# Minibinder design against an Hfq-related protein from Nostocales

The binder covered a mixed surface on an Hfq-related domain-containing protein from Nostocales: a helix bearing positive charges, a strand face with exposed aromatic rings, and the neighboring loops.

Target sequence: MATSEFDITLPSIRLVQKWIKEKATVEFKLMTGDLIIGKVFWQDHTCISVIDANNEQFTIWKQAIAYSKPQTEVVTERSLVPMEEGKAKMANIDS

Starting minibinder, 64 residues: SPDVVKGFSEAQKAELKKELKEDFAANEEILSEFKAAGMSDFAIRGVESQIALIQEYIDAIEAS

Folding the sequences together gives this model.
Amino acid sequence: MATSEFDITLPSIRLVQKWIKEKATVEFKLMTGDLIIGKVFWQDHTCISVIDANNEQFTIWKQAIAYSKPQTEVVTERSLVPMEEGKAKMANIDS
Amino acid sequence: SPDVVKGFSEAQKAELKKELKEDFAANEEILSEFKAAGMSDFAIRGVESQIALIQEYIDAIEAS
Repeated sequence: MATSEFDITLPSIRLVQKWIKEKATVEFKLMTGDLIIGKVFWQDHTCISVIDANNEQFTIWKQAIAYSKPQTEVVTERSLVPMEEGKAKMANIDS
Repeated sequence: SPDVVKGFSEAQKAELKKELKEDFAANEEILSEFKAAGMSDFAIRGVESQIALIQEYIDAIEAS
């Protein structure tokens, strides 16, 4: 149940704001199957604005996102598993 | 709406206010970078509206 139009205290909003503060590079997998990788610069209740390494800005409708994965939290190779495109599922041999 | 903060405890308000001030500073830095890089009006206005919203929540906490 939605509480208000844009409540910046909601956990999902706080998470995206954390990414903005940390200048985190985040992978956004869209419902279309497209993958957008970049840094979040702002958000509102319906959209996230992301800029990639080529300085291309994307305005992504939040409802179009299947999942997101920040890269700054994973420095070990065990994070390869969430990327399902290349069958890279043998990464969990060690921690 | 900022009014949701009226239901928070004093500890929750203090922690949220601290976080929001950090958010404000981060978004101001982004705004400065966007202006220097000549980003589109759409991008700049998006960041500006976010900063204004953050300030509204800070003001609501301080008023509660």

The target's helix presented R14, Q17 and K21, its strands F41 and W42, and its loops F6, I8, T9 and Q43. The binder approached them mainly with helices 2 and 3. All structures and binding changes here came from a model's assessment of each variant, and none were measured. Each round made one substitution in the template, meaning the best design up to that point.

## Helix 3 and the target's loops

Round 1 made Q50→N in helix 3, and predicted binding was judged far better. The glutamine had rested against target F6 and Q43. Asparagine, one carbon shorter, lay against target W42 and hydrogen-bonded to the backbone of Q43. The shorter reach probably placed the amide well for that bond, with less flexibility to give up on binding. This variant became the template.

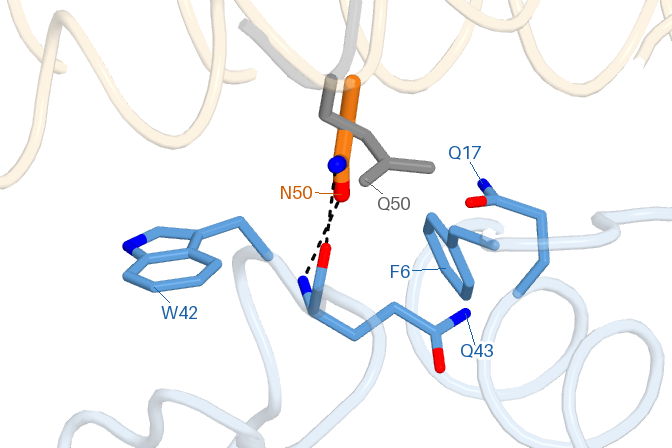
Binder Q50→N with the old side chain in gray, the new one in orange, and target F6, Q17, W42 and Q43 in blue. Each close-up shows one of several predicted models, with close polar atoms joined by dashes; the description keeps to bonds found in a majority of the models.

In round 2, given L53→I in helix 3, the model expected improved binding. Both side chains touched target F6 and I8, so the contacts did not explain the gain. Isoleucine branches closer to the backbone, which may have suited the shape of this hydrophobic patch. I53 was carried forward.

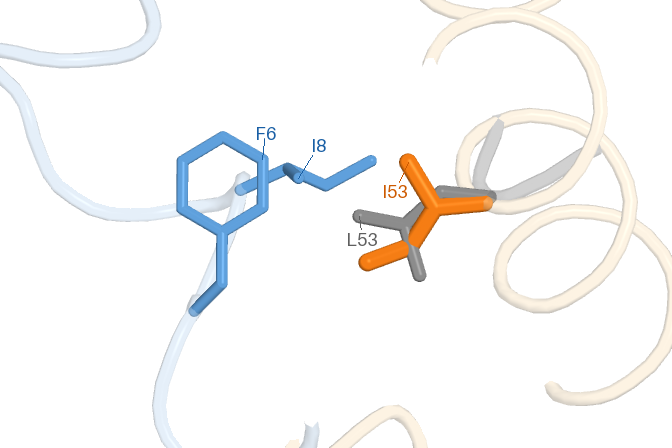
Binder L53→I beside target F6 and I8.

## Around the target's helix and nearby residues

Round 3 tested L20→E in helix 2, and the predicted effect on affinity was detrimental. Leucine had made only light contact with target I8 and R14. Glutamate leaned on I8 and hydrogen-bonded to target Q17, while binder N27 lost its own bond to Q17 and binder I53 lost contact with I8. The new bond thus came at the expense of existing contacts, and a charge beside a hydrophobic residue may have added to the cost. L20 stayed.

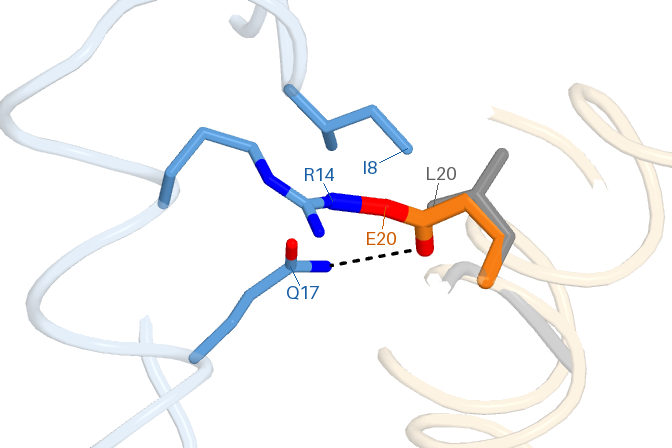
Binder L20→E with target I8, R14 and Q17.

Computationally, the round 4 binder, carrying D23→E in helix 2, bound comparably to the template. Aspartate had formed salt bridges with target R14 and K21 and touched Q17. Glutamate kept the R14 bridge and added a hydrogen bond to Q17, but touched K21 without bridging to it. Elsewhere, binder L16 met target R14, while the binder's N27, V47 and I53 lost their contacts with target Q17, F41 and I8, respectively. Gains and losses apparently balanced, and the template kept D23.

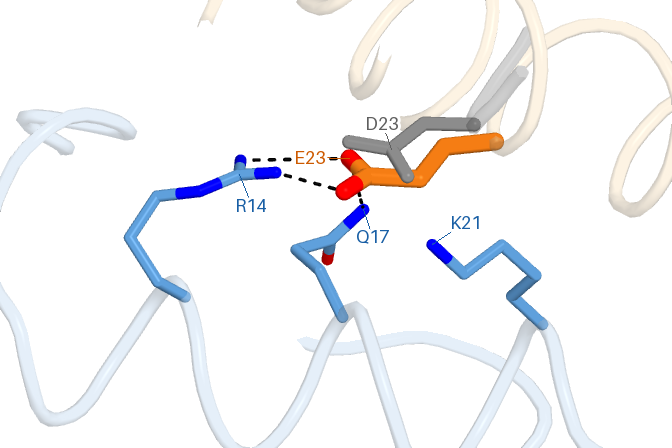
Binder D23→E facing target R14, Q17 and K21.

Round 5 restored the original glutamine with N50→Q, and modelled binding was judged far worse. The side chain returned to target F6 and Q43, giving up the W42 contact and the backbone bond to Q43. It hydrogen-bonded to target Q17 instead, and binder I30 gained contact with target F41, but the N27 bond to Q17 and the I53 contact with I8 disappeared. This mirrored round 1 and supported the inference that the amide's reach mattered. N50 was retained.

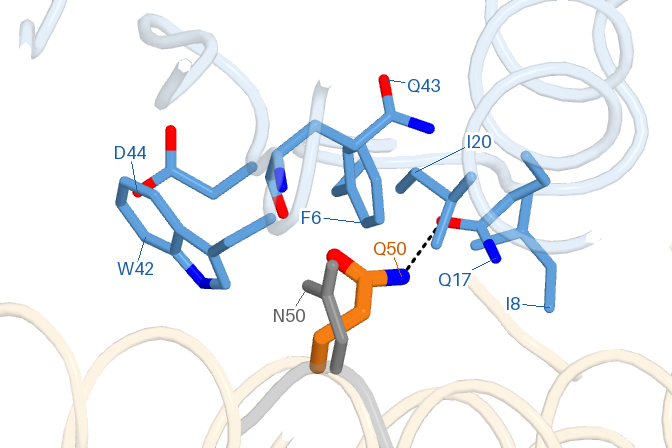
Binder N50→Q among target residues including F6, Q17, W42 and Q43.

With S40→T in round 6, the model expected unaltered binding. This binder loop position only grazed target Q57, whichever residue it held. The extra methyl group seemed to find nothing useful to cover, and serine stayed.

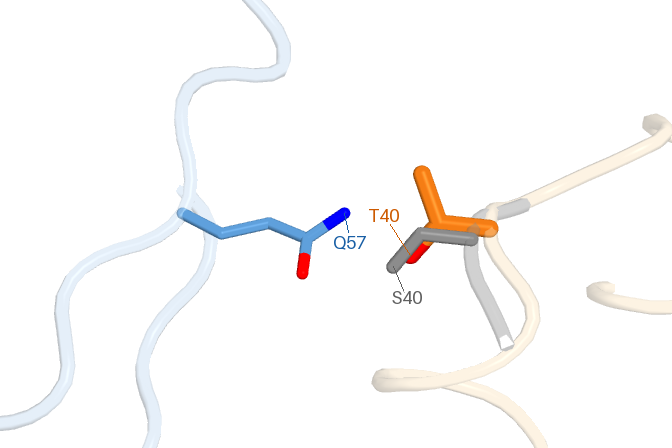
Binder S40→T near target Q57.

Round 7 introduced L20→R, with a strongly detrimental predicted effect on affinity. The model could not place this variant on the target with confidence, so no new contacts could be read. Arginine may have been repelled by target R14, which the leucine had brushed. Since glutamate had also fared poorly, a broader inference was that this spot beside target I8 disfavored charge of either sign. The template kept its leucine.

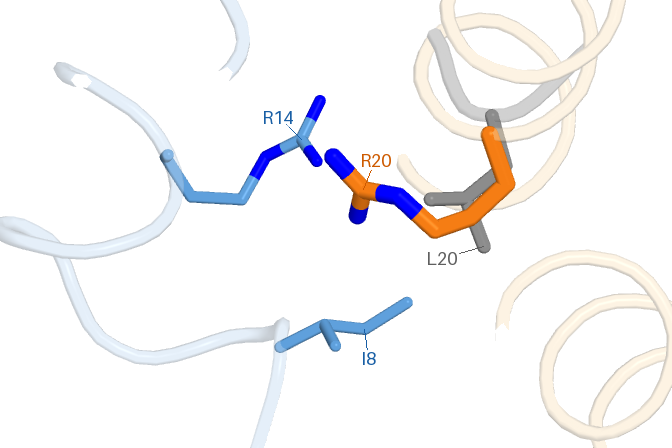
Binder L20→R near target I8 and R14, with the variant laid onto the earlier design's pose.

## The strand face and its surroundings

In round 8, the binder carrying G46→Q in helix 3 compared favorably with the template in computed binding. Glycine had scarcely reached target W42, whereas glutamine lay against it. Binder A43 and V47 lost contact with target F41, but covering more of the tryptophan apparently outweighed that. Replacing glycine may also have steadied the helix. This variant became the new template.

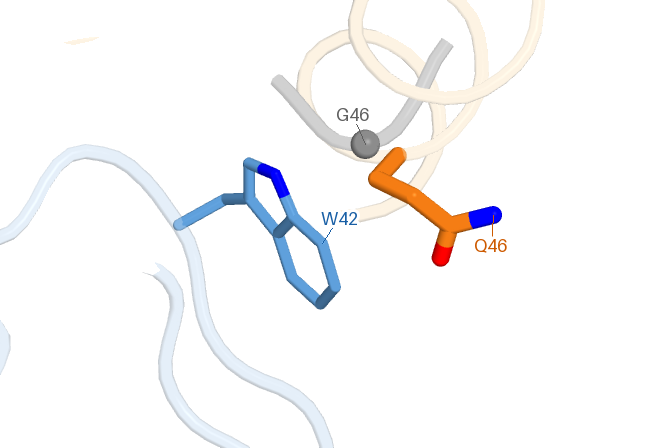
Binder G46→Q beside target W42.

Round 9 made F34→Y in helix 2, and its predicted binding was far worse. Both rings contacted target F41 and I51, so the contacts alone did not account for the drop. Tyrosine's hydroxyl may have crowded this hydrophobic site or been shielded from water without finding a partner. The substitution was dropped.

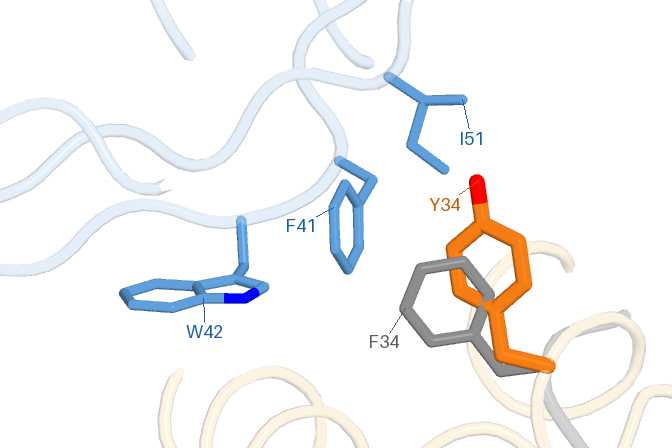
Binder F34→Y with target F41, W42 and I51.

Given F34→M in round 10, the model expected greatly diminished binding. Methionine still touched target F41 but no longer reached I51. Binder I30 gained contact with target I20 and binder M39 with target F41, while binder D23 lost its salt bridge to target K21. Together with the tyrosine result, this suggested that the site needed both the shape of a ring and a fully nonpolar surface. F34 remained.

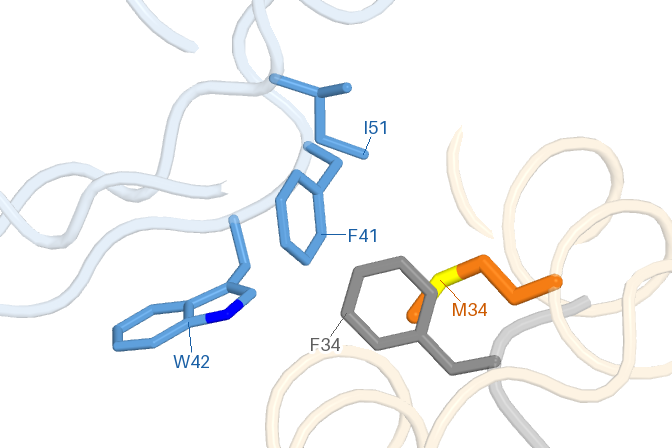
Binder F34→M with target F41, W42 and I51.

Round 11 tested N27→I in helix 2, and the expected effect on affinity was detrimental. Asparagine's hydrogen bond to target Q17 gave way to a hydrophobic contact with target I20. Binder A43 and V47 regained target F41, while binder I53 lost target I8. Leaving Q17 without this polar partner was a plausible cause. The same N27 bond had vanished harmlessly in round 4, but there an acidic side chain on the binder had taken it over. N27 was kept.

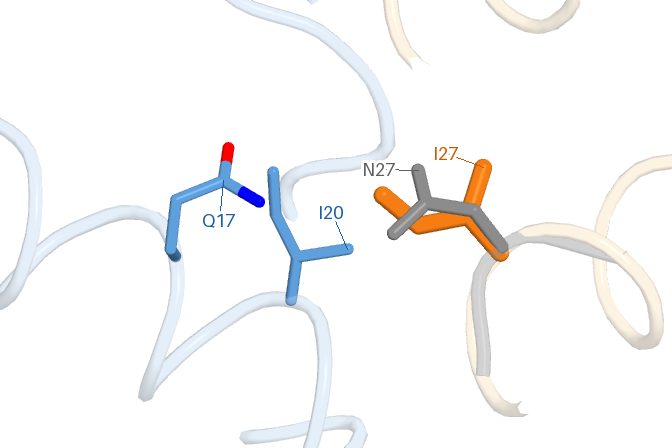
Binder N27→I near target Q17 and I20, with the old binder laid onto the new pose.

Computationally, the round 12 binder with Q46→I bound less well than the template. Isoleucine still touched target W42, so no lost contact explained the result. A side chain branched near the backbone may have lain less comfortably along the ring than glutamine did. Extra hydrophobicity brought no predicted benefit, and Q46 stayed.

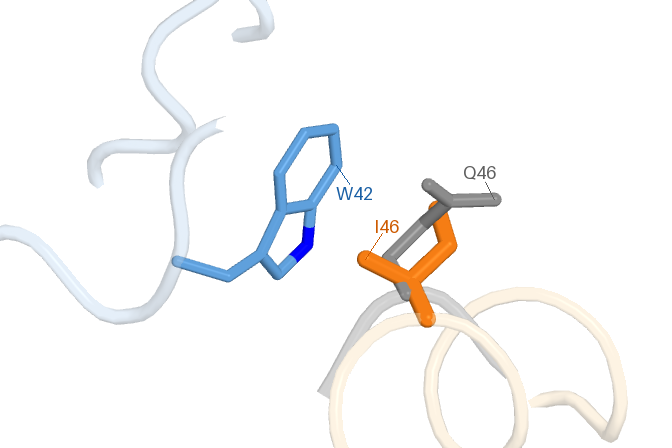
Binder Q46→I beside target W42.

Round 13 tried Q46→E, and predicted binding was judged equivalent. Glutamate preserved the contact with target W42, although it brought a negative charge close to target D44. Its similarity in shape to glutamine suggested that a long side chain, unbranched near the backbone, mattered more here than charge. The template was left as it was.

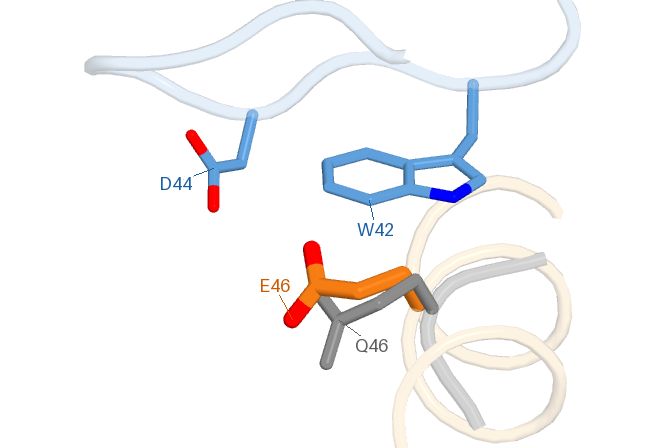
Binder Q46→E with target W42 and D44.

## Along helices 2 and 3

For E62→A in round 14, the model expected no change in binding. Neither residue at this position, near the end of helix 3, made lasting contact with the target, which probably explained the indifference. E62 was retained.

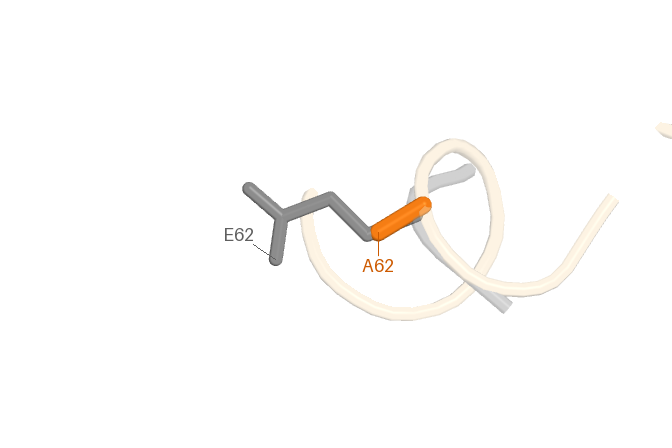
Binder E62→A, with no target residue close enough to be drawn.

Round 15 made I53→T, with essentially no predicted effect on affinity. Threonine kept the contact with target I8 and lost the one with F6. It branches at the same carbon as isoleucine, so this result and round 2 suggested that shape near the backbone counted for more than reaching F6. The template kept I53.

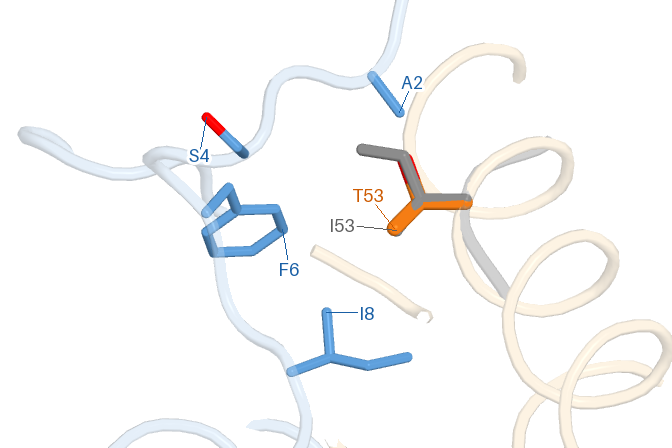
Binder I53→T near target residues including F6 and I8.

In round 16, the binder carrying E28→Q in helix 2 was computed to bind about as well as the template. Neither side chain engaged the target consistently, so removing the charge presumably left the interface undisturbed. The substitution was not carried forward.

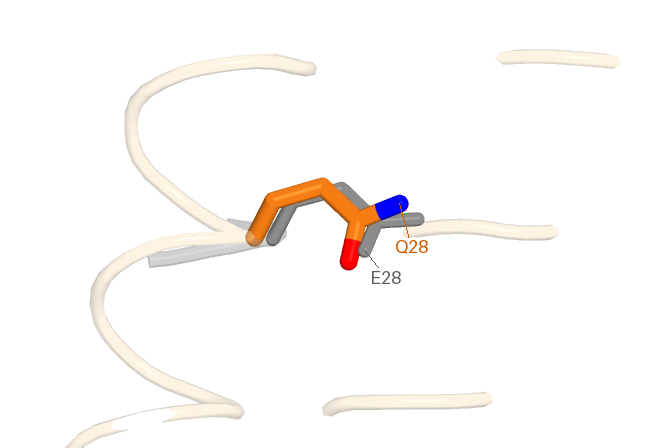
Binder E28→Q, with no target residue close enough to be drawn.

## The whole interface

The best design was the template from round 8, carrying Q50→N, L53→I and G46→Q, all in helix 3. Its predicted binding was far better than that of the starting design, and its interface was modelled with confidence.

Final sequence: SPDVVKGFSEAQKAELKKELKEDFAANEEILSEFKAAGMSDFAIRQVESNIAIIQEYIDAIEAS

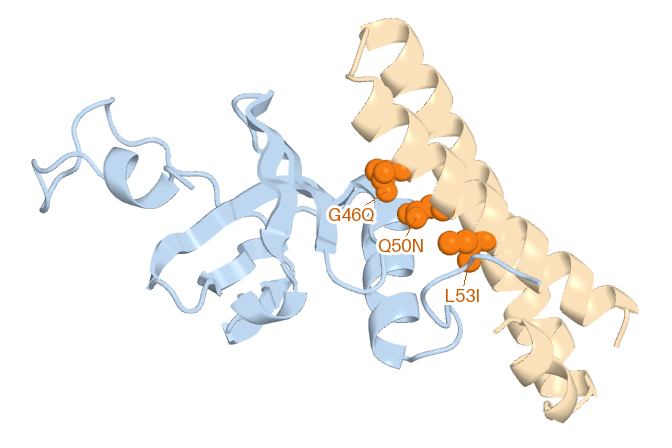
The final complex, with the target in pale blue, the binder in pale orange, and side chains that differ from the start as orange spheres.

The predictions favored a binder with phenylalanine at 34 against target F41 and I51, and asparagine at 50 bonding to the backbone of target Q43. They preferred glutamine or glutamate at 46 along target W42, which binder F42 and V47 also covered. Beside target I8, they favored leucine at 20 and a side chain branched near the backbone at 53, either isoleucine or threonine.

Along the target's helix, the favored design offered N27 as a hydrogen-bond partner for Q17, and the acidic E19, E22 and D23 for target R14 and K21. Binder E29 also bridged to target K23. Of these acids, only D23 was varied, and glutamate served about equally well. Binder positions 28, 40 and 62 tolerated the substitutions tried.

The predictions argued against charged residues at 20, tyrosine or methionine at 34, the longer amide at 50, isoleucine at 27, and glycine or isoleucine at 46.